The target was the copper chaperone CopZ from Bacillaceae.

Target sequence: MITRTFSITDFHKGDEARIEEILYDVWGVRNVEVNSNLGLATVSFDEKAASWQDFTQAVADSGFEVNG

Starting antibody Fv, numbered sequentially along each chain: VH: EVQLQQSGAELVRAGSSVKMSCKASGYIFDLSVINWVKQRPGQGLEWIGYIVPEIGVPKYNEKFKGKTTLTVDKSSSTAYMQLRSLTSEDSAVYFCARIDVVERTSAMDYWGQGTTLTVSS VL: DISMTQGTSSLSARLGDRVTISCRASQDIENDLNWYQQKPDGTVSLLIYYADNLQSGVPSRFSGSGSGTDYSLTISTLEQEDIATYFCQQTKGLPFTFGGGTKLEIK

Predicted complex (target, then binder):
């Protein structure tokens, strides 16, 4: 179990639910906290089931620019 | 216990630069946002900016963007703020304060003790 | 920028009084409003986050209320250790901004 954070460019309050849904759909996820005021998403996940790239790429594939 | 320990008071000449530090302990440094706040005598608080240690990318209040540089050293759990081209208007107490990214809050829940900067002509 | 106004810069009250400090935002900040206490020695601590949530370890005599543009901090029964300056802060948008502060004194 590890917890990591990445930033999302052009991330607004109206995007929070969608980004949470995208991240919760990744196998191995345990918890997601998104904060559009900071432009950040924080994910706790099972590192045996998923890599960090699985989470950042899922958000990027949905049309957001990510950094982390 | 969470602590933010700031570097000691500074007396510096106008036109020079200064770099102050904020050392974190008692929590996982990378799971935070480190903010910097300015307080001039008799004035309120001004937000300078923040830096996310895991990513290393700062965000600045536009008012301070040309004045300040925020950095981190993850290996020592220390955040730094450099102020350049100092004037008397930079004389203030500077605080660091964290936001905990695992708590889904934008509140600064722990503050350093402050670093007093005095700029002399 | 979202400006934050505390209508009273200085306030005197007696021990045991109920004290209310107000804070107004220049636009709807959707409860993204925090309250901080700065003791006379300069120490700053969080009291209230997201308008009405009490920070862990803060005495229950402190409470927050409000919505939209109008927010308040209430001390139900003023105690000697509550001598401090109180700041509101919005985190709805960057730059984060603080109210001008309300200095609370015992008379």
């Amino acid at each position: 179990m590890i917890t990591r954070t990445f930033s999302i460019t052009d991330f607004h309050k109206g995007d929070e639910a969608r980004i949470e849904e995208i991240l919760y759909d990744v196998w191995g996820v345990r918890n997601v906290e998104v904060n559009s005021n900071l432009g950040l998403a924080t994910v706790s996940f099972d590192e045996k089931a998923a890599s960090w790239q699985d989470f950042t790429q899922a958000v990027a594939d949905s049309g957001f620019e990510v950094n982390g | 216990e969470v602590q933010l320990q700031q570097s000691g008071a500074e007396l510096v000449r106008a036109g020079s630069s200064v770099k102050m530090s904020c050392k974190a302990s008692g929590y996982i440094f990378d799971l935070s946002v480190i903010n910097w706040v300015k307080q001039r005598p008799g004035q309120g608080l001004e937000w300078i900016g923040y830096i996310v240690p895991e990513i290393g990318v700062p965000k600045y209040n536009e008012k301070f963007k040309g004045k300040t540089t925020l950095t981190v050293d993850k290996s020592s759990s220390t955040a730094y703020m450099q102020l350049r081209s100092l004037t008397s208007e930079d004389s203030a107490v500077y605080f660091c304060a964290r936001i905990d990214v695992v708590e889904r809050t934008s509140a600064m829940d722990y503050w350093g003790q402050g670093t007093t900067l005095t700029v002399s002509s | 920028d979202i400006s934050m106004t505390q209508g009273t810069s200085s306030l005197s009250a007696r021990l045991g009084d109920r004290v209310t400090i107000s804070c107004r935002a220049s636009q709807d900040i959707e409860n993204d409003l925090n309250w901080y206490q700065q003791k006379p020695d300069g120490t700053v601590s969080l009291l209230i986050y997201y308008a009405d949530n009490l920070q862990s370890g803060v005495p229950s005599r402190f409470s927050g209320s409000g919505s939209g543009t109008d927010y308040s901090l209430t001390i139900s029964t003023l105690e000697q250790e509550d001598i401090a300056t109180y700041f509101c802060q919005q985190t709805k948008g960057l730059p984060f901004t603080f109210g001008g502060g309300t200095k609370l004194e015992i008379k």

All structures and outcomes here came from computational prediction, and none was measured in an assay.

## Design 1: VL 31

The variant with N to G at VL position 31 showed no predicted gain or loss, so the starting design remained the incumbent. Neither residue made steady contact with the target from this spot in CDR-L1.

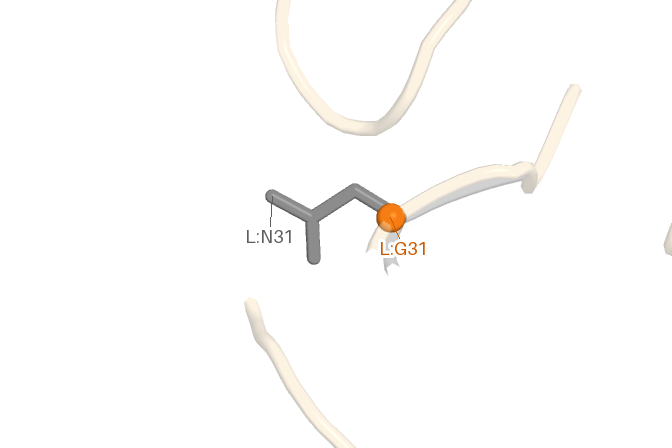
N to G at VL position 31, with the old side chain gray and the new one orange; target residues, blue in these close-ups, are too distant to appear here. The close-ups each come from a single predicted structure, whose polar contacts are dashed; the description keeps to bonds found in a majority of the models.

## Design 2: VH 102

The binder bearing V to T at VH position 102 was predicted to stick better and became the incumbent. Both CDR-H3 residues only grazed target T3, E33 and T42, so the contacts did not explain the gain. Threonine's hydroxyl may have suited these polar neighbors better than valine's methyl.

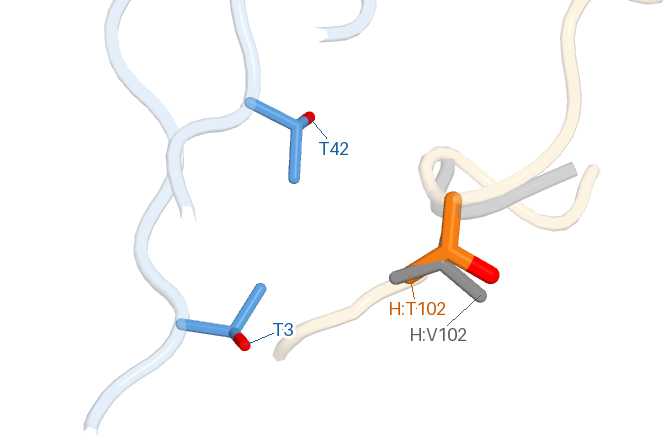
V to T at VH position 102, with target T3 and T42.

## Design 3: VH 54 and 104

For E to V at VH position 54 plus R to Y at VH position 104, expected binding was weaker than the incumbent's. In CDR-H2, VH E54 had formed a salt bridge with target R4 and a hydrogen bond to the T5 backbone, whereas valine merely rested against T5. In CDR-H3, VH R104 had paired with target E20 and E33 and bonded to the V34 backbone. Tyrosine made just a hydrogen bond from its own backbone to E33.

Hydrogen bonds to target N37 and L38 also disappeared. The lost polar contacts may have mattered, but neither substitution could be blamed alone.

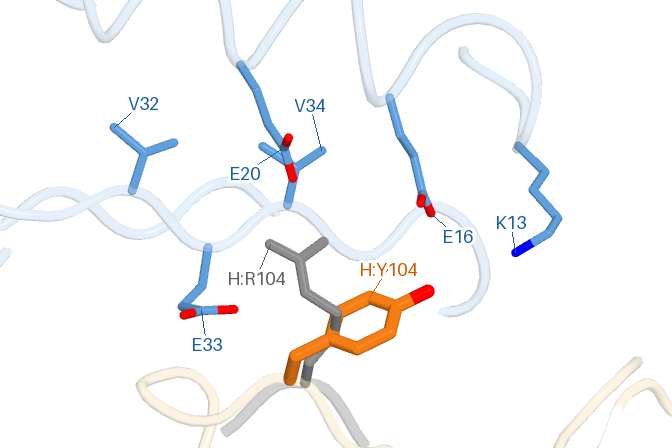
R to Y at VH position 104, with target residues including E16, E20, E33 and V34.

## Design 4: VH 31 and 54

L to G at VH position 31 with E to N at VH position 54 gave a worse predicted binder. Glycine gave up most of the packing between CDR-H1 and target T3. Asparagine kept the hydrogen bond to the target T5 backbone, and although it could not form a salt bridge with R4, VH D30 picked one up. VH I55 lost target F6 and S7, so reduced packing along this strand was a plausible cause.

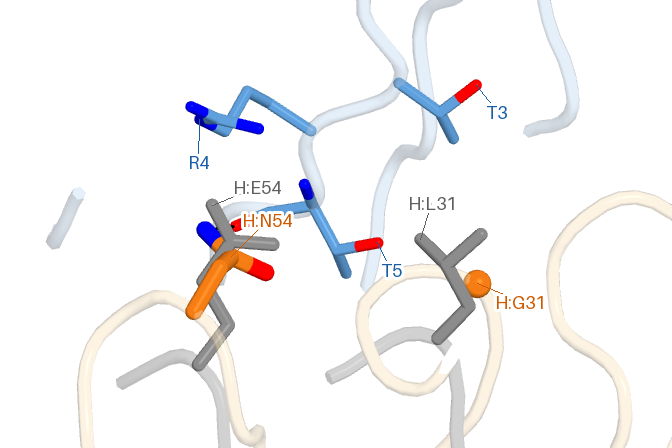
L to G at VH position 31 and E to N at VH position 54, with target T3, R4 and T5.

## Design 5: VH 33 and 104

Combining V to I at VH position 33 with R to Y at VH position 104 made the binder less sticky in the model. Isoleucine packed against target L38 and L40, which valine had only brushed, though VH Y50 lost its packing on L38. The new tyrosine lay against target E16 and E33 through N35, and hydrogen-bonded to E16, but arginine's salt bridges were gone. Tyrosine here had now appeared in two weaker designs, suggesting a poor fit without isolating it.

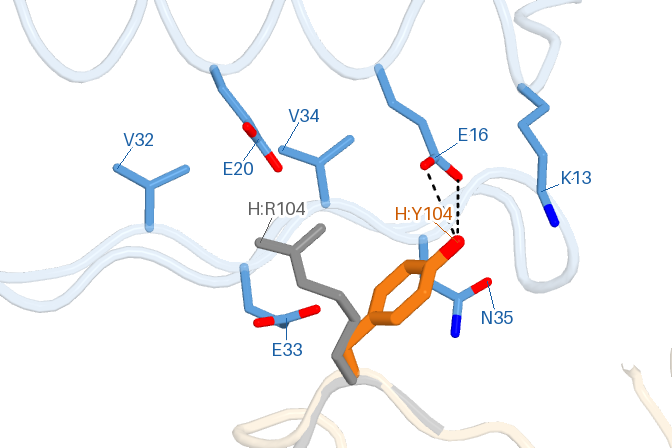
R to Y at VH position 104, with target residues including E16, E20, E33, V34 and N35.

## Design 6: VH 54 and 103

The variant with E to G at VH position 54 and E to I at VH position 103 was predicted to bind better and became the incumbent. Glycine surrendered the contacts with target R4 and T5. Isoleucine just reached target E33, where glutamate had made no steady contact, and VL E30 gained a salt bridge with target K13.

Removing negative charge near the target's glutamates may have helped, though the substitutions were not separated. The salt bridge from VH 54 was evidently dispensable.

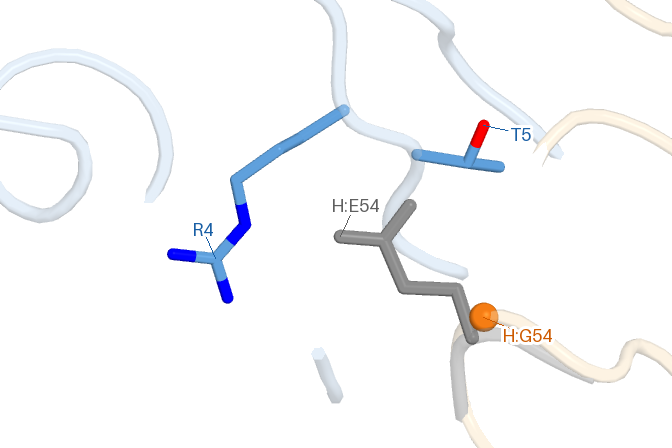
E to G at VH position 54, with target R4 and T5.

## Design 7: VH 54

The binder bearing G to D at VH position 54 was predicted to stick about as well as the incumbent and was not kept. Aspartate restored both the salt bridge with target R4 and the hydrogen bond to the T5 backbone. Such bonds may barely repay the cost of stripping water from charged groups.

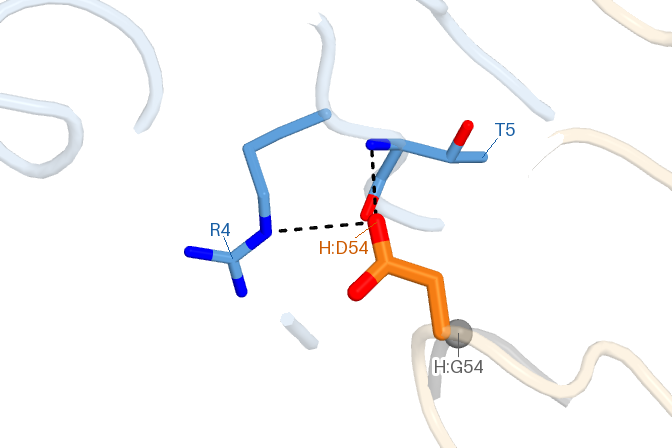
G to D at VH position 54, with target R4 and T5.

## Design 8: VL 30 and 91

With E to Q at VL position 30 and T to N at VL position 91, expected binding was weaker. Neutral glutamine in CDR-L1 lost the salt bridge to target K13, in a helix. In CDR-L3, asparagine kept the bond from its own backbone to target N37, but VH T105 lost its backbone bond to target N35. Either loss could have contributed.

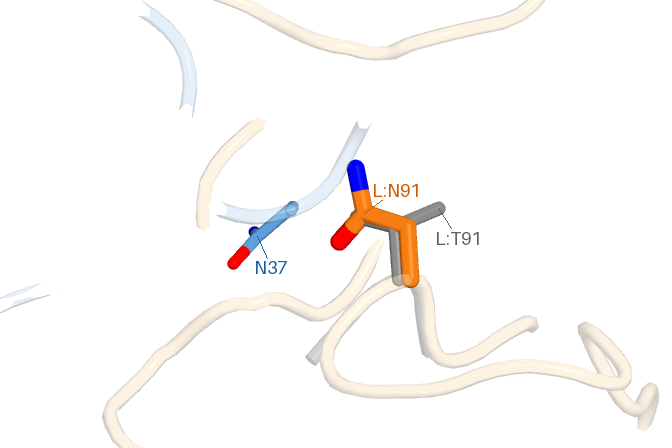
T to N at VL position 91, with target N37.

## Design 9: VH 104 and VL 92

R to P at VH position 104 with K to N at VL position 92 brought no real change in predicted binding, and the incumbent stayed. Proline traded arginine's salt bridge, by then with target E16, for packing against E33. Asparagine lightly touched target K13 and N37, where lysine had grazed only N37, and VL E30 gained packing on K13. Arginine therefore looked replaceable, although the two substitutions might have offset each other.

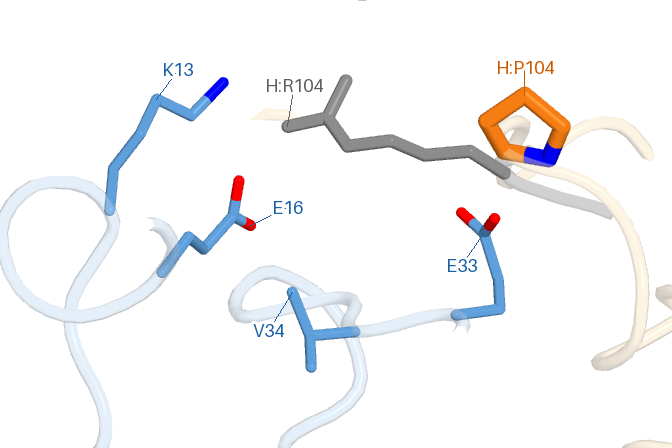
R to P at VH position 104, with target K13, E16, E33 and V34.

## Design 10: VL 92 and 94

K to N at VL position 92 with L to Y at VL position 94 made the binder stickier in the model, and this became the incumbent. Leucine had made no steady contact, but tyrosine reached from CDR-L3 to hydrogen-bond with the backbone of target N37. Asparagine again just brushed target K13 and N37, while VL E30 switched from a salt bridge with K13 to packing. The new hydrogen bond was an appealing explanation, but tyrosine was not tested alone.

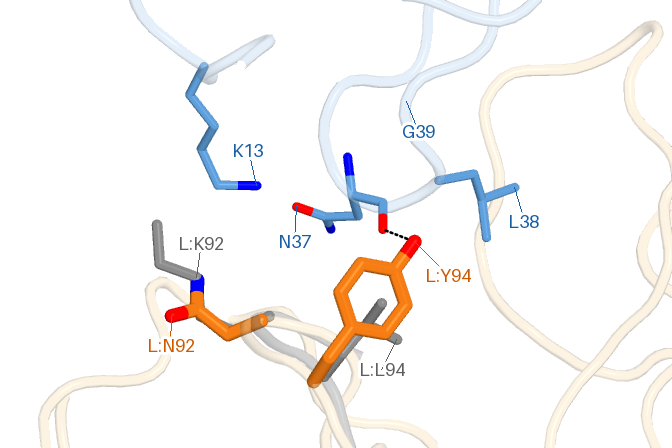
K to N at VL position 92 and L to Y at VL position 94, with target K13, N37, L38 and G39.

## Design 11: VH 100 and 107

The variant with D to Q at VH position 100 and A to P at VH position 107 was predicted to bind far worse. Neither position had steady target contact before or after. VH T105 lost its backbone bond to target N35, while VL Y94 gained a bond to the target L38 backbone. That exchange hardly explained so large a drop. The substitutions may have distorted CDR-H3, since proline restricts the backbone and aspartate often braces loops.

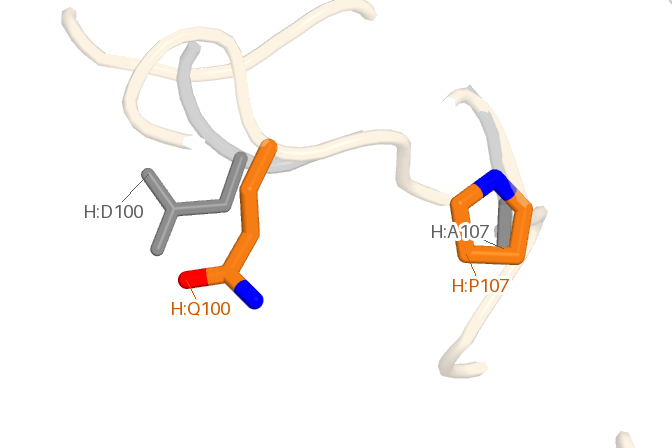
D to Q at VH position 100 and A to P at VH position 107, with no target residue near enough to draw.

## Design 12: VH 31 and VL 94

The binder bearing L to K at VH position 31 and Y to F at VL position 94 was predicted to stick less well. Lysine still packed against target T3. Phenylalanine lay against target N37 and L38 but lacked the hydroxyl to bond with the N37 backbone. This fit a role for that bond, although lysine came with it and CDR-H2 packing also shifted, with VH I55 leaving target T5 and F6.

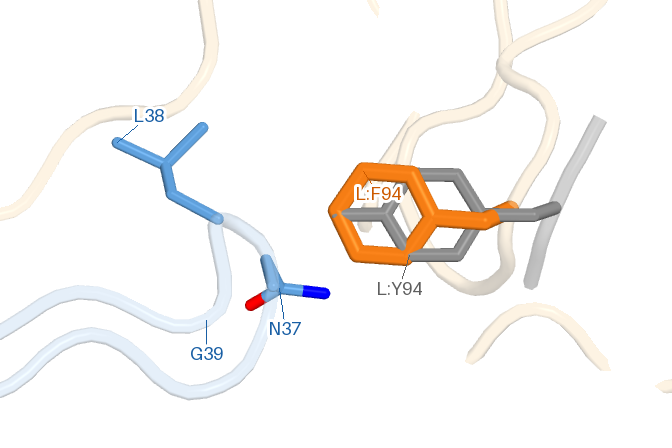
Y to F at VL position 94, with target N37, L38 and G39.

## Design 13: VL 32

For D to G at VL position 32, expected binding was weaker. This CDR-L1 aspartate had linked two parts of the target, through a salt bridge to K13 and a hydrogen bond to N37. Glycine made neither, and VL E30 also lost its packing on K13. As a lone substitution, it pointed directly to the aspartate's value.

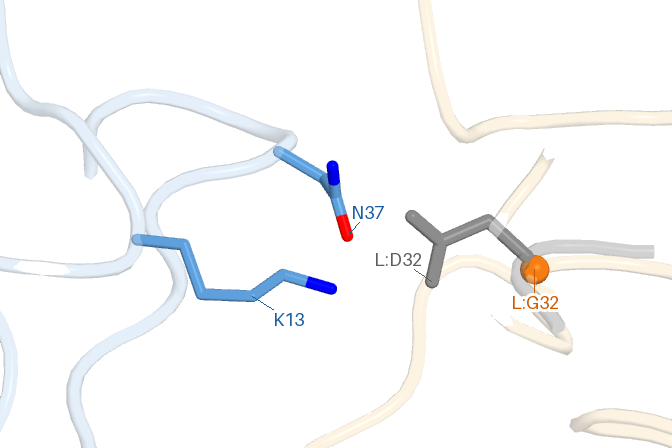
D to G at VL position 32, with target K13 and N37.

## Design 14: VH 52 and 101

V to G at VH position 52 with V to L at VH position 101 gave a far worse predicted binder. Glycine removed a CDR-H2 contact with target L40. Leucine kept the backbone bond to target T42 but packed against T5 and L40 in place of T42. VH I55 moved from target S7 to L40, and VH S106 lost its bond to target N35. A cavity, crowding by leucine, or both may have upset the fit against the strands.

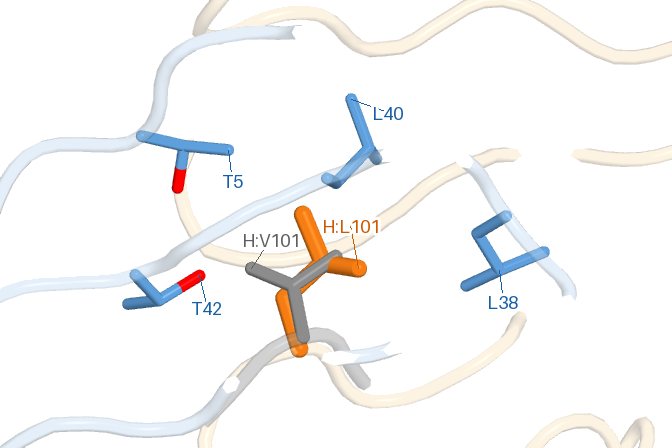
V to L at VH position 101, with target T5, L38, L40 and T42.

## Design 15: VH 30 and VL 96

D to E at VH position 30 with F to G at VL position 96 left the binder less sticky in the model. Neither acid at VH 30 held a target contact. Glycine removed the CDR-L3 ring that had packed against target L38, and VL Y94 lost its bond to target N37. VL E30 regained its salt bridge with target K13, yet the missing hydrophobic cover on L38 probably counted for more.

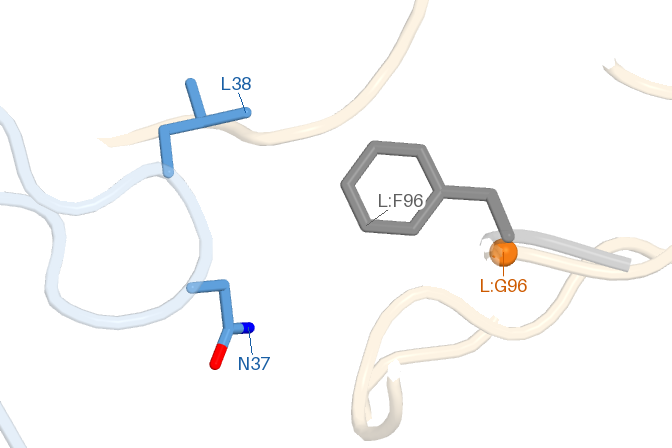
F to G at VL position 96, with target N37 and L38.

## Design 16: VL 32

The variant with D to I at VL position 32 was predicted to bind worse. Isoleucine only skimmed target K13 and N37, losing both of aspartate's polar bonds. The bonds from VH S106 to target N35 and from VL T91 to target N37 went too. With both glycine and a bulky hydrophobe falling short, this site appeared to need aspartate's polar chemistry.

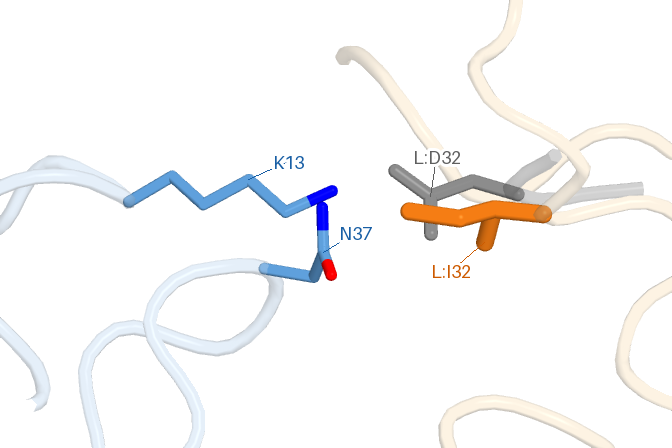
D to I at VL position 32, with target K13 and N37.

## Design 17: VH 33 and 106

The binder bearing V to L at VH position 33 and S to L at VH position 106 was predicted to stick far less well. Valine had sat lightly beside target L38 and L40, and serine had hydrogen-bonded to target N35. The variant could not be placed reliably on the target, so its contacts were unknown. Leucine cannot replace serine's bond, and either larger side chain may have crowded the interface.

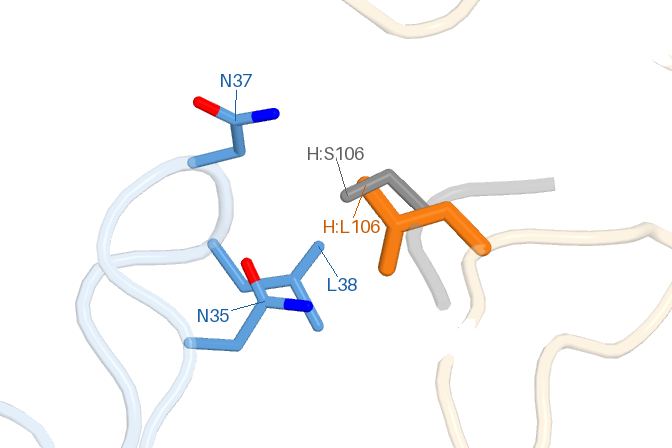
S to L at VH position 106, with target N35, N37 and L38.

## Design 18: VH 50

For Y to M at VH position 50, expected binding was on par with the incumbent's, and the substitution was not kept. Methionine in CDR-H2 preserved the packing against target L38 but lost the hydrogen bond to its backbone. VL Y94 gained a bond to that backbone, which may have compensated.

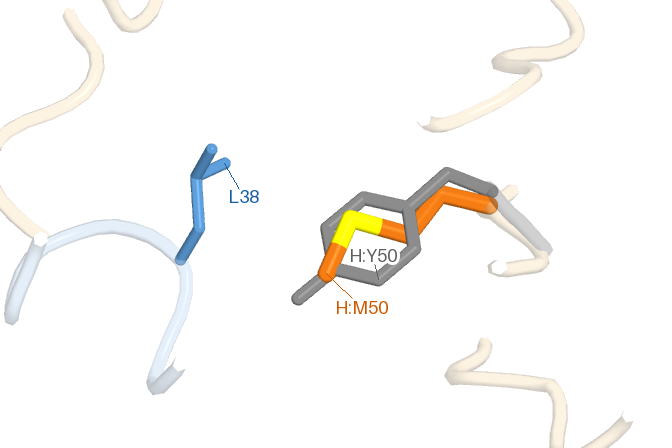
Y to M at VH position 50, with target L38.

## The final design

Design 10 was the best overall, with a confidently modelled interface and far stronger predicted binding than the start. It carried E to G at position 54, V to T at position 102 and E to I at position 103 in VH, plus K to N at position 92 and L to Y at position 94 in VL.

Final sequence: VH: EVQLQQSGAELVRAGSSVKMSCKASGYIFDLSVINWVKQRPGQGLEWIGYIVPGIGVPKYNEKFKGKTTLTVDKSSSTAYMQLRSLTSEDSAVYFCARIDVTIRTSAMDYWGQGTTLTVSS VL: DISMTQGTSSLSARLGDRVTISCRASQDIENDLNWYQQKPDGTVSLLIYYADNLQSGVPSRFSGSGSGTDYSLTISTLEQEDIATYFCQQTNGYPFTFGGGTKLEIK

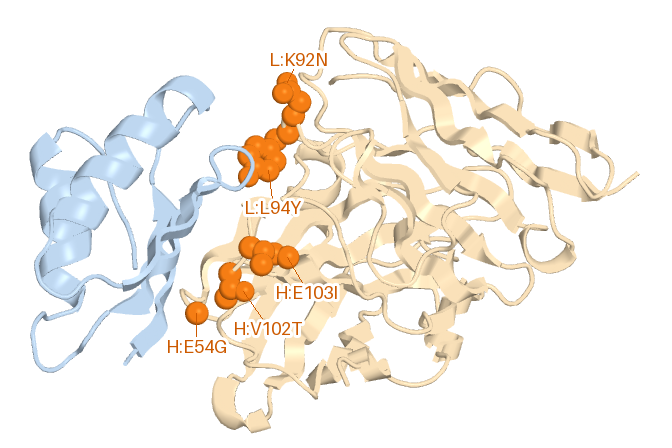
The final complex, with the target pale blue, the binder pale orange and the side chains that differ from the start as orange spheres.

## What the predictions favored against CopZ

The predictions favored polar partners around target N35 and N37, and hydrophobic ones around L38. The clearest preference was aspartate at VL 32, linking target K13 and N37. Tyrosine at VL 94, serine at VH 106 and the backbones of VL T91 and VH T105 completed that network. VL F96, VH I99 and VH Y50 covered target L38, with methionine an equal alternative at VH 50.

Along the target's strands, the favored arrangement put VH L31 on T3, VH V52 on L40, VH V101 on T42 and VH I55 across T5 to S7. Threonine beat valine at VH 102. Charge pairs did not automatically help: aspartate at VH 54 added nothing over glycine, and the salt bridge from VH R104 to target E16 appeared replaceable.

The firmest thing to avoid was glycine or isoleucine at VL 32. Paired substitutions also argued, less directly, against glycine at VH 31, VH 52 or VL 96, tyrosine at VH 104, larger side chains at VH 33, 101 or 106, and disturbing VH 100 and 107, which may shape CDR-H3 without touching the target.